Side-chain swaps in a minibinder against a fibronectin type-III domain-containing protein

The target was a fibronectin type-III domain-containing protein from Cytophagales.

Target sequence: MRRYILLVLLFFNIGCKKLDIPSLTIFGKSTRSELTDVSVKVTTQMIDVANGVTQHGYCWAITSQPTIDNNKVTLGILSGSNDGAISFSSEIINLTRSTRYFIRAFIQTGDAVLYGQELDFTTLTNSPFILANAVNNISNTTAEVQGTIIKLEPETSQHGHCWATQASPTINDAKTELNQPATTGTFTSNLTDLQPGQKYFVRSYSIGSGRTVVYSNELFFTTLSN

Starting minibinder sequence: DDPNDTYRVEIDRTDDDGDTYLAFEADAPSEDEAKYYGRVYVEVTDKLRKAAGKPTATYDVRVFRKHNGNDDDREEVDRERYRYDDD

The two are predicted to dock like this:
């Protein structure tokens, strides 16, 4: 016994009747980006959006399948359109570091709430983080090095730059000592007593609790010749 | 999700003269942390370069997963390109 699936396209003349097809609300893909220790950005694509959306947004929790009774952000009315893709995004803030979260987009129409695909992520740690950004104003015996403290422990007692003629300089090599940093942000060291025509490696550093040293990425430069 | 995997970010910067070089590298305990390190480096460094009157650069941020922390046994898991305007 053979079964055929017949796909019949019925052509309706305009003079007979018009067929009204109701709009649907259909979630597409959700993605996340820009994750930190306390925030994340979420973007959601909609395949289709029905009329009558009174609210849309995101909800999240530390357990799966969060609902609008959990943490949420609301973005207001979402207008339906048949002419193009609709997307929305939000930055989710005030999260706890080193914590796994589950997040879903939601759409509210009348009394109904529809949820999109669940994402999960774990927020980053709040570890000390320091950069070395640039070497500027290079002479035959001097240079300027710019660093940046991104994450700072409360008990940081020292910061500066260290440099050597070999890779991976440490605080046991030549260094500046700019003392306790007041805040996060950019700082500059003036490197002196360099040899002309010499390649140097340099890192930013900070010294925190327990005399733990945090190093940045490495830069290198060559002094001018005499 | 291998607990022995570590991650690394590498950023190639291309200056306006077309020269490309490794401008930043760091190890990280997770893919998301590697991405965070890369994003912060580009944002901060490009702001500082603009303030110093340096030309616009392009940053190619690549993130690798390293099996057992071995740099010789790695795969690229993410790639993003950044270019900031001259304003």
């Amino acid at each position: 016994m053979r079964r055929y699936i017949l796909l019949v396209l019925l052509f309706f003349n305009i003079g007979c009747k018009k067929l009204d097809i109701p709009s649907l609300t259909i979630f597409g893909k959700s993605t996340r980006s820009e994750l930190t220790d306390v925030s994340v950005k979420v973007t959601t694509q909609m395949i289709d959006v029905a009329n009558g959306v009174t609210q849309h947004g995101y909800c999240w929790a530390i357990t799966s399948q969060p609902t609008i009774d959990n943490n949420k952000v609301t973005l207001g009315i979402l207008s339906g359109s048949n002419d193009g893709a609709i997307s929305f995004s939000s930055e989710i803030i005030n999260l706890t570091r080193s914590t796994r979260y589950f997040i879903r987009a939601f759409i509210q129409t009348g009394d109904a709430v529809l949820y999109g695909q669940e994402l999960d992520f774990t927020t980053l740690t709040n570890s000390p983080f320091i950069l070395a950004n640039a070497v500027n104003n290079i002479s035959n015996t001097t240079a300027e090095v710019q660093g940046t403290i991104i994450k700072l422990e409360p008990e940081t007692s020292q910061h500066g730059h260290c440099w050597a003629t070999q890779a991976s300089p440490t605080i046991n090599d030549a260094k500046t000592e700019l003392n306790q940093p007041a805040t996060t942000g950019t700082f500059t060291s003036n490197l002196t007593d360099l040899q002309p025509g010499q390649k140097y490696f340099v890192r930013s550093y900070s010294i925190g609790s327990g005399r733990t040293v945090v190093y940045s990425n490495e830069l290198f430069f060559t002094t001018l010749s005499n | 999700d291998d607990p022995n995997d570590t991650y690394r970010v590498e950023i190639d910067r291309t200056d306006d003269d077309g020269d490309t070089y490794l401008a930043f590298e760091a190890d990280a305990p997770s893919e998301d942390e590697a991405k965070y390190y890369g994003r912060v480096y580009v944002e901060v460094t490009d702001k500082l370069r603009k303030a110093a009157g340096k030309p616009t650069a392009t940053y190619d941020v690549r993130v690798f997963r390293k099996h057992n922390g071995n740099d010789d046994d790695r795969e690229e898991v993410d790639r993003e390109r950044y270019r900031y305007d001259d304003d």

All structures and outcomes described here were computed, and none was checked by experiment.

The first design carried L22H/E25F/T45N. On the binder's second strand, L22 had no stable contact and E25 only grazed target N217, while T45, on the first helix, hydrogen-bonded to target N133. The calculation strongly disfavored the combination. F25 packed against target E218, L219 and F220, but H22 and N45 found no partner, and binder F24 left target L131. These losses, including the hydrogen bond, probably outweighed the new packing, and the starting sequence remained the baseline.

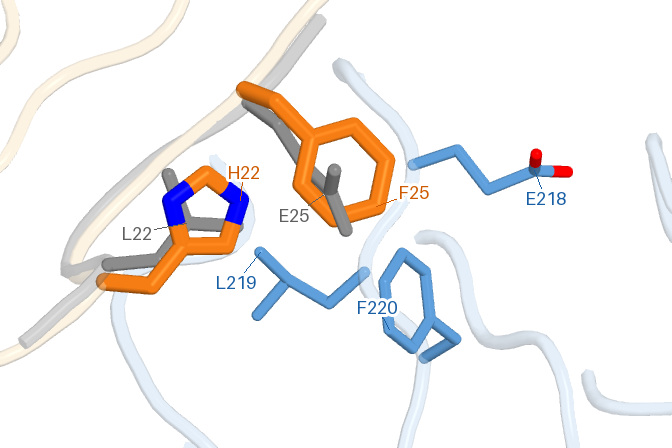
E25F and L22H near target E218, L219 and F220, with the old binder laid onto the new pose; old side chains are gray, new ones orange and target residues blue. Only one of the repeated predictions is pictured each time, with dashes for its possible hydrogen bonds; the text follows the consensus of the predictions, so the two can differ.

Y21Q/A23S/E25F altered three second-strand positions, where Y21 had no lasting contact and A23 and E25 brushed target N217. This design was strongly favored and became the baseline. The binder shifted, and Q21 hydrogen-bonded to the backbone of target V135 and F220 while packing on L219. S23 made light contacts, and F25 lay against target N217. Binder L22 reached target F220, and F24 moved to target F201 and formed a backbone-to-backbone hydrogen bond with E218. The gain plausibly came from pairing the two proteins' strands, although no swap was tested alone.

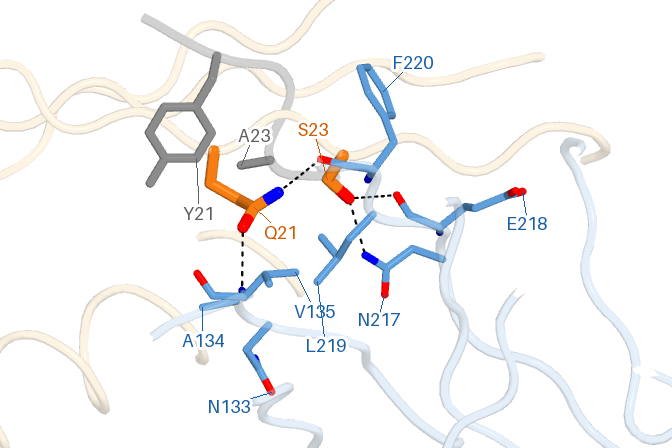
Y21Q and A23S near target V135 and N217 to F220, with the old binder laid onto the new pose.

Next came P3D/F24K/V40T. Binder P3 lay in a loop without steady target contact, F24 packed on target F201, E218 and F220, and helical V40 touched target P128. The swaps were expected to hurt badly, and no reliable complex emerged. A charged lysine would suit the two target phenylalanines poorly, which offers one explanation.

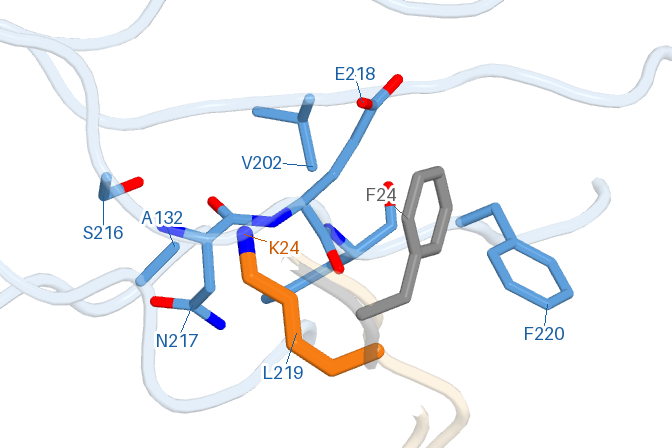
F24K laid onto the baseline pose, near target E218 and F220.

In Q21W/V40M/V44Q, the binder exchanged the glutamine bonded to the target backbone and two helical valines, V40 against target P128 and V44 against L131 and T148. The calculation disfavored this heavily and could not place the binder with confidence. Tryptophan cannot reproduce an amide's hydrogen bonding, and the longer helical side chains may have crowded sites that had accommodated valine.

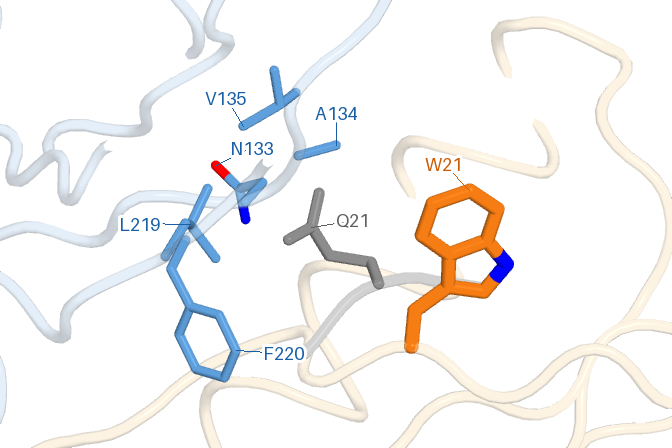
Q21W laid onto the baseline pose, near target V135, L219 and F220.

F24I/D32N/R39M replaced the strand phenylalanine beside target F201 and F220 and two charged helix residues. Binder D32 had formed a salt bridge with target R32, and R39 had packed on target E34 and bonded to the L35 backbone. The calculation was essentially indifferent, so the baseline stood. I24 kept the backbone bond to target E218 and the packing on F220, whereas N32 only skimmed target L124 and M39 lost contact. Binder E33 gained a bond to the target T125 backbone, and L48 reached target Q146 and T186. Either the two charges contributed little or these gains compensated.

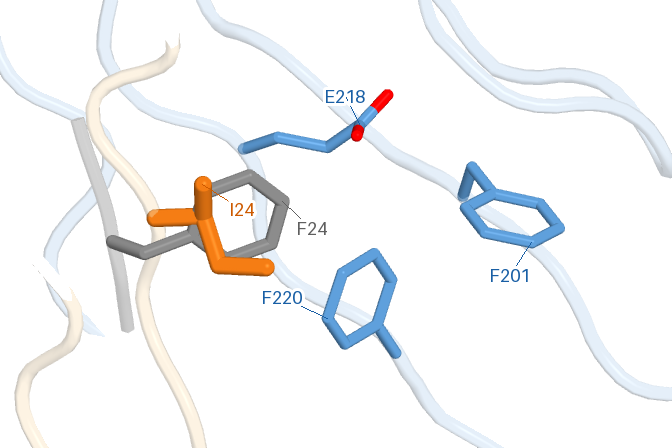
F24I beside target F201, E218 and F220.

The swaps Q21K/Y41R/L48S affected the backbone-binding glutamine and two helix residues. Y41 had bonded to the backbone of target N133 and packed on N133 and N217, and L48 had also rested on N133. A large penalty was predicted, with no dependable pose. Two flexible, charged side chains and a small serine presumably could not replace the amide, ring and leucine that had fitted this uncharged patch.

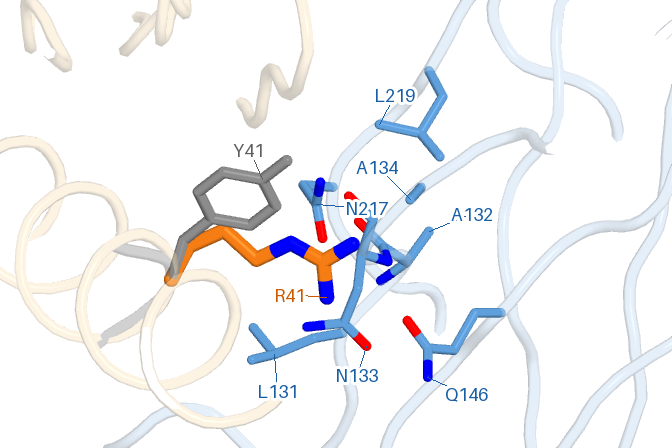
Y41R laid onto the baseline pose, near target N133 and N217.

S23A/F24I/Y36L combined strand and helix changes. S23 had grazed target N217 to L219, F24 had lain against target F201 and F220, and Y36 had covered target T36, L124, S127 and P128 while hydrogen-bonding to D37. The swaps were expected neither to help nor to hurt, and were not kept. A23 behaved like serine, and I24 again preserved the strand pairing. L36 retained the packing except on target P128 but lost the hydrogen bond, suggesting that a sizeable nonpolar side chain could do much of the tyrosine's work.

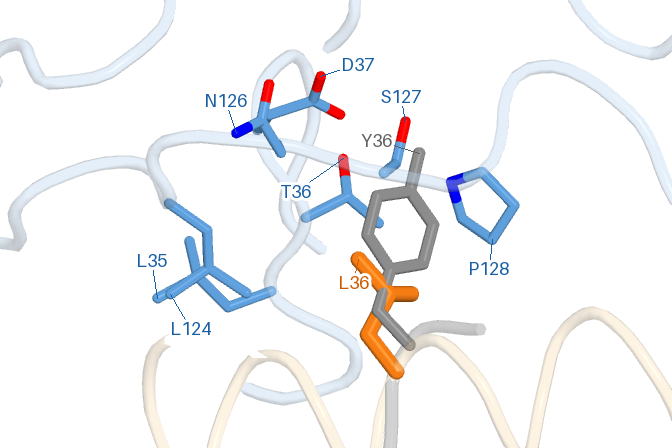
Y36L among target T36, D37, L124, S127 and P128.

With Q21V/R39E/V44A, the binder gave up the glutamine's bonds to target V135 and F220, the arginine's contacts with E34 and L35, and the valine's packing on L131 and T148. The calculation came out strongly against it. V21 and E39 had no stable partners, A44 made only glancing contact, and the binder shifted, losing its backbone bond to target E218. Because R39 had been replaced before without a net cost, positions 21 and 44 were the likelier causes, although a glutamate near target E34 could also have been repelled.

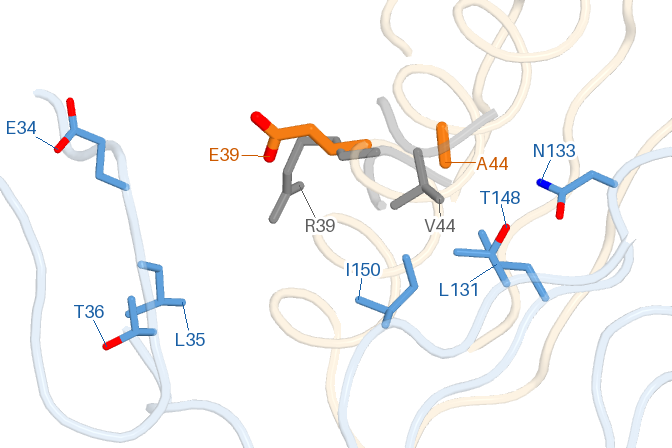
V44A and R39E near target E34, L35, L131 and T148.

F24Y/F25A/L48F changed the residues resting on target F201 and F220, on N217 and on N133, respectively. This set was sharply disfavored. Y24 packed only on target N217, A25 scarcely reached that residue, and F48 lay on target Q146. Binder Q21 also lost both backbone bonds. The added hydroxyl may have fitted poorly beside the target phenylalanines, but the smaller residue at 25 or the larger one at 48 could equally have loosened the strand.

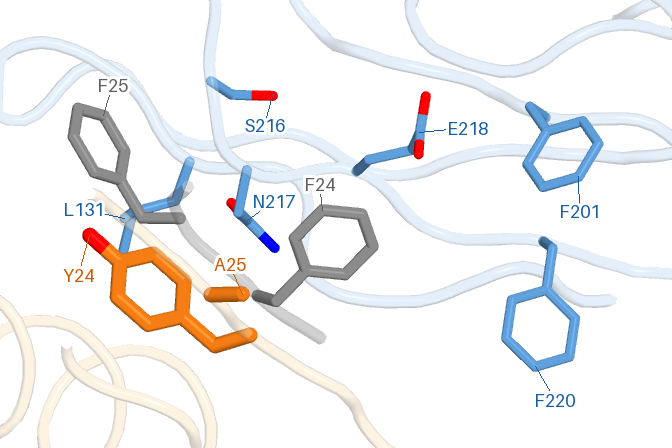
F24Y and F25A near target F201, N217, E218 and F220.

In Q21Y/S23A/Y36L, the outgoing residues were the glutamine bonded to target V135 and F220, the serine skimming N217 to L219, and the tyrosine on the patch around L124. The change was expected to hurt greatly, and it yielded no trustworthy pose. Since S23A and Y36L had been tolerated alongside F24I, suspicion fell on Q21Y, which restored a residue that had found no partner in the starting design.

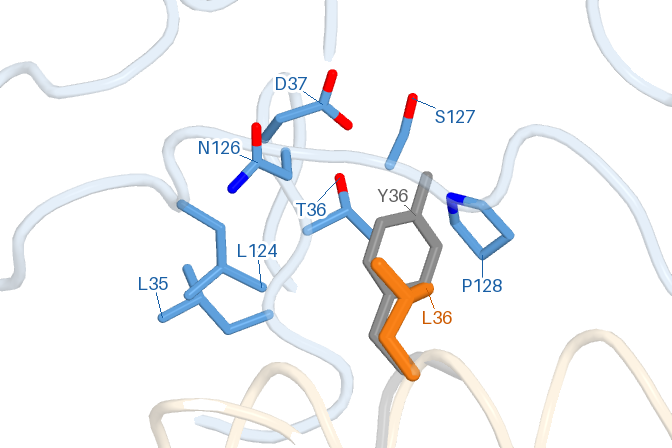
Y36L laid onto the baseline pose, near target T36, D37 and L124.

F25L/V40T/N68G involved F25, which packed on target N217, V40, which packed on target P128, and the loop residue N68, which had no steady contact. The calculation favored this design, and it became the baseline. L25 and T40 kept their predecessors' partners, and G68 remained uninvolved. Binder Y37 gained a hydrogen bond to target N217, D32 reached target L124, and L48 moved from target N133 to T186. Subtle repacking may have been responsible, but the contacts did not single out a swap. The result also made V40T a less likely cause of the P3D/F24K/V40T penalty.

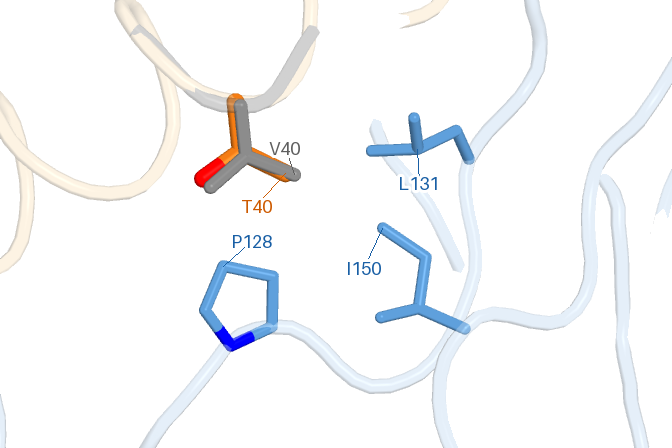
V40T near target P128, L131 and I150.

Q21F/Y36A/K54E was built on this baseline, in which Q21 packed on target A134 and L219 and bonded to the V135 backbone. Y36 still covered the target's L124 patch, and K54, in a loop, hydrogen-bonded to target N136. The swaps were predicted to hurt severely. F21 and E54 held no contact, and A36 merely brushed target L35 and L124. Losing hydrogen bonds at three separate sites, along with the tyrosine's packing, probably accounted for this.

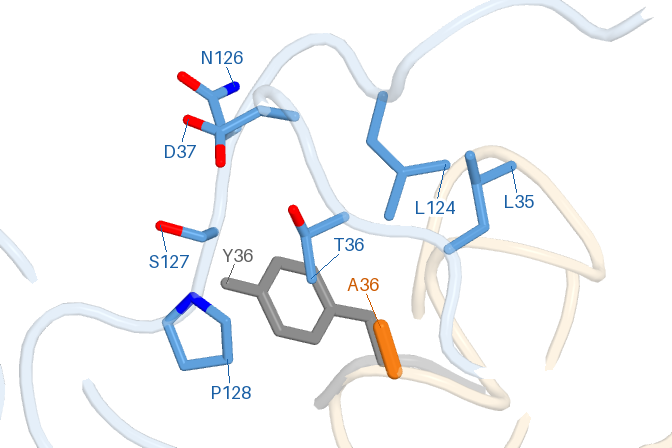
Y36A near target L35, T36, D37 and L124.

L25Y/Y36M/L48I exchanged the leucines on target N217 and T186 and the tyrosine bonded to target D37. The calculation disfavored it by a wide margin. In a shifted pose, Y25 made hydrogen bonds with target N126 and E218, and I48 packed on target N133, Q146 and T186. However, M36 was unengaged and Q21 lost its hold on target A134, V135 and L219. Richer contacts at two positions apparently did not repay the loss of the established arrangement.

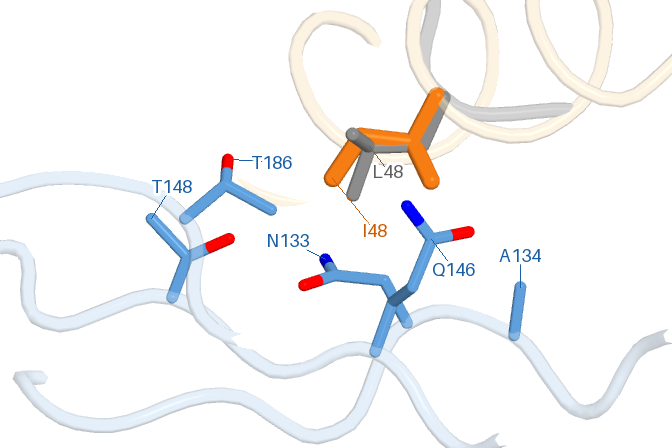
L48I near target N133, Q146 and T186, with the old binder laid onto the new pose.

Y36L/Y37P/Y41D replaced three tyrosines of the helix. Y36 had covered the target's L124 patch, and Y41 had lain on target N133 and N217. Y37 had packed on target P128, L131 and N217 and hydrogen-bonded to I130 and N217. A steep loss was predicted, and no credible complex formed in the model. Y36L had been tolerated before, so the other two swaps were more suspect, as proline disrupts helices and aspartate offers little packing surface.

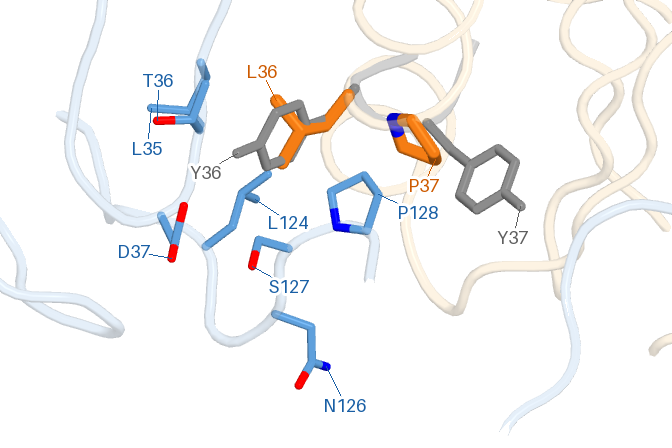
Y36L and Y37P laid onto the baseline pose, near target T36, L124 and P128.

Q21L/Y36N/Y41K removed the side chains that hydrogen-bonded to target V135, D37 and N133, respectively. It too was strongly disfavored, leaving the binder's placement uncertain. Leucine has no polar group to offer the target backbone, and neither asparagine nor lysine supplies a tyrosine's flat surface, so several anchors probably weakened together.

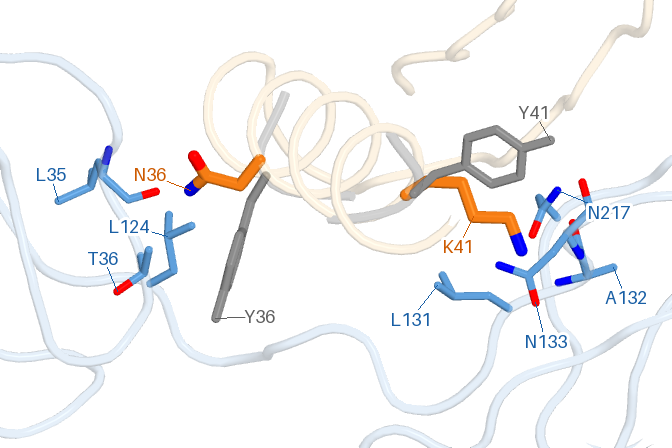
Y41K and Y36N laid onto the baseline pose, near target T36, L124, N133 and N217.

In S23N/F24L/Y36D, the original residues had packed on target L219, on F201, E218 and F220, and on the L124 patch, respectively. These swaps were expected to hurt substantially. The binder moved, N23 and L24 made only faint contacts, D36 made none, and Q21 lost its bond to target V135. Aspartate may have been repelled by target D37. Leucine did not preserve the strand pairing as isoleucine had, perhaps because of its shape or the accompanying swaps.

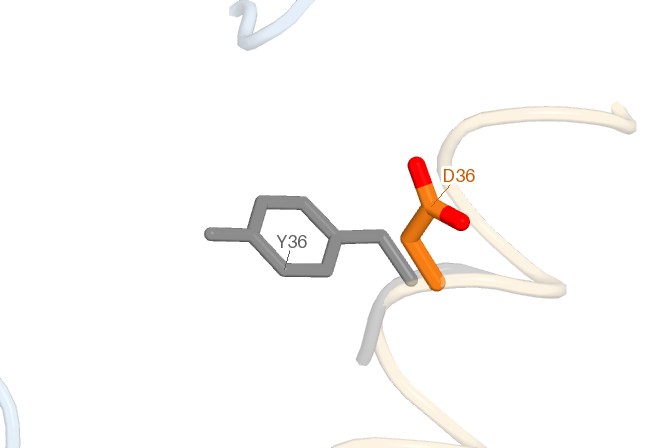
Y36D, with the old binder laid onto the new pose and no target residue close enough to be drawn.

V44N/T45N/L48Y changed a stretch of helix where V44 packed on target L131 and T148, T45 bonded to N133, and L48 touched T186. The calculation weighed heavily against it. N44 hydrogen-bonded to target N133 and T148, and Y48 bonded to target N136 and packed on A134 and Q146. Yet N45 barely reached N133, and binder Q21 lost its contacts with target A134, V135 and L219. The bulky tyrosine may have displaced the glutamine from A134.

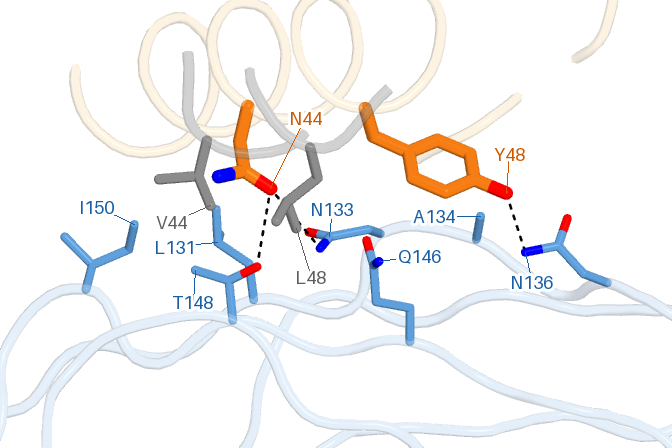
V44N and L48Y near target N133, N136, Q146 and T148.

The best design overall was therefore Y21Q/A23S/E25L/V40T/N68G, which had a confidently modelled interface and was strongly favored over the start.

Final sequence: DDPNDTYRVEIDRTDDDGDTQLSFLADAPSEDEAKYYGRTYVEVTDKLRKAAGKPTATYDVRVFRKHGGNDDDREEVDRERYRYDDD

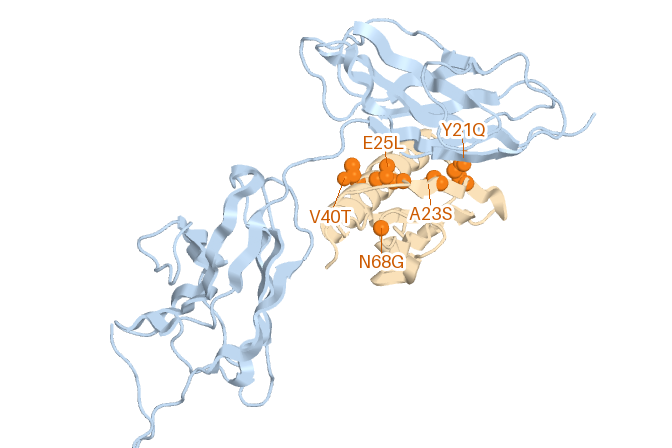
The final complex, with the target pale blue, the binder pale orange and the side chains that differ from the start as orange spheres.

For this target, the predictions favor a binder strand paired with target E218 and anchored by glutamine at binder position 21, whose amide reaches the V135 backbone. Every design that replaced this glutamine was strongly disfavored. Position 24 suited phenylalanine or isoleucine against target F220, position 23 a small residue, and position 25 leucine or phenylalanine against target N217.

On the binder helix, the predictions favor tyrosines at 37 and 41, which combine packing with backbone hydrogen bonds, and tyrosine or leucine at 36. They also favor compact residues at 40, 44 and 45 (threonine, valine and threonine) and leucine at 48, while the charges at 32 and 39 appeared negotiable. Designs that put charged or small side chains in place of the interface aromatics, proline in the helix, or a ring at 48 fared poorly, as did those that gained contacts while dislodging Q21. Because swaps always came in threes, these single-position preferences remain inferences.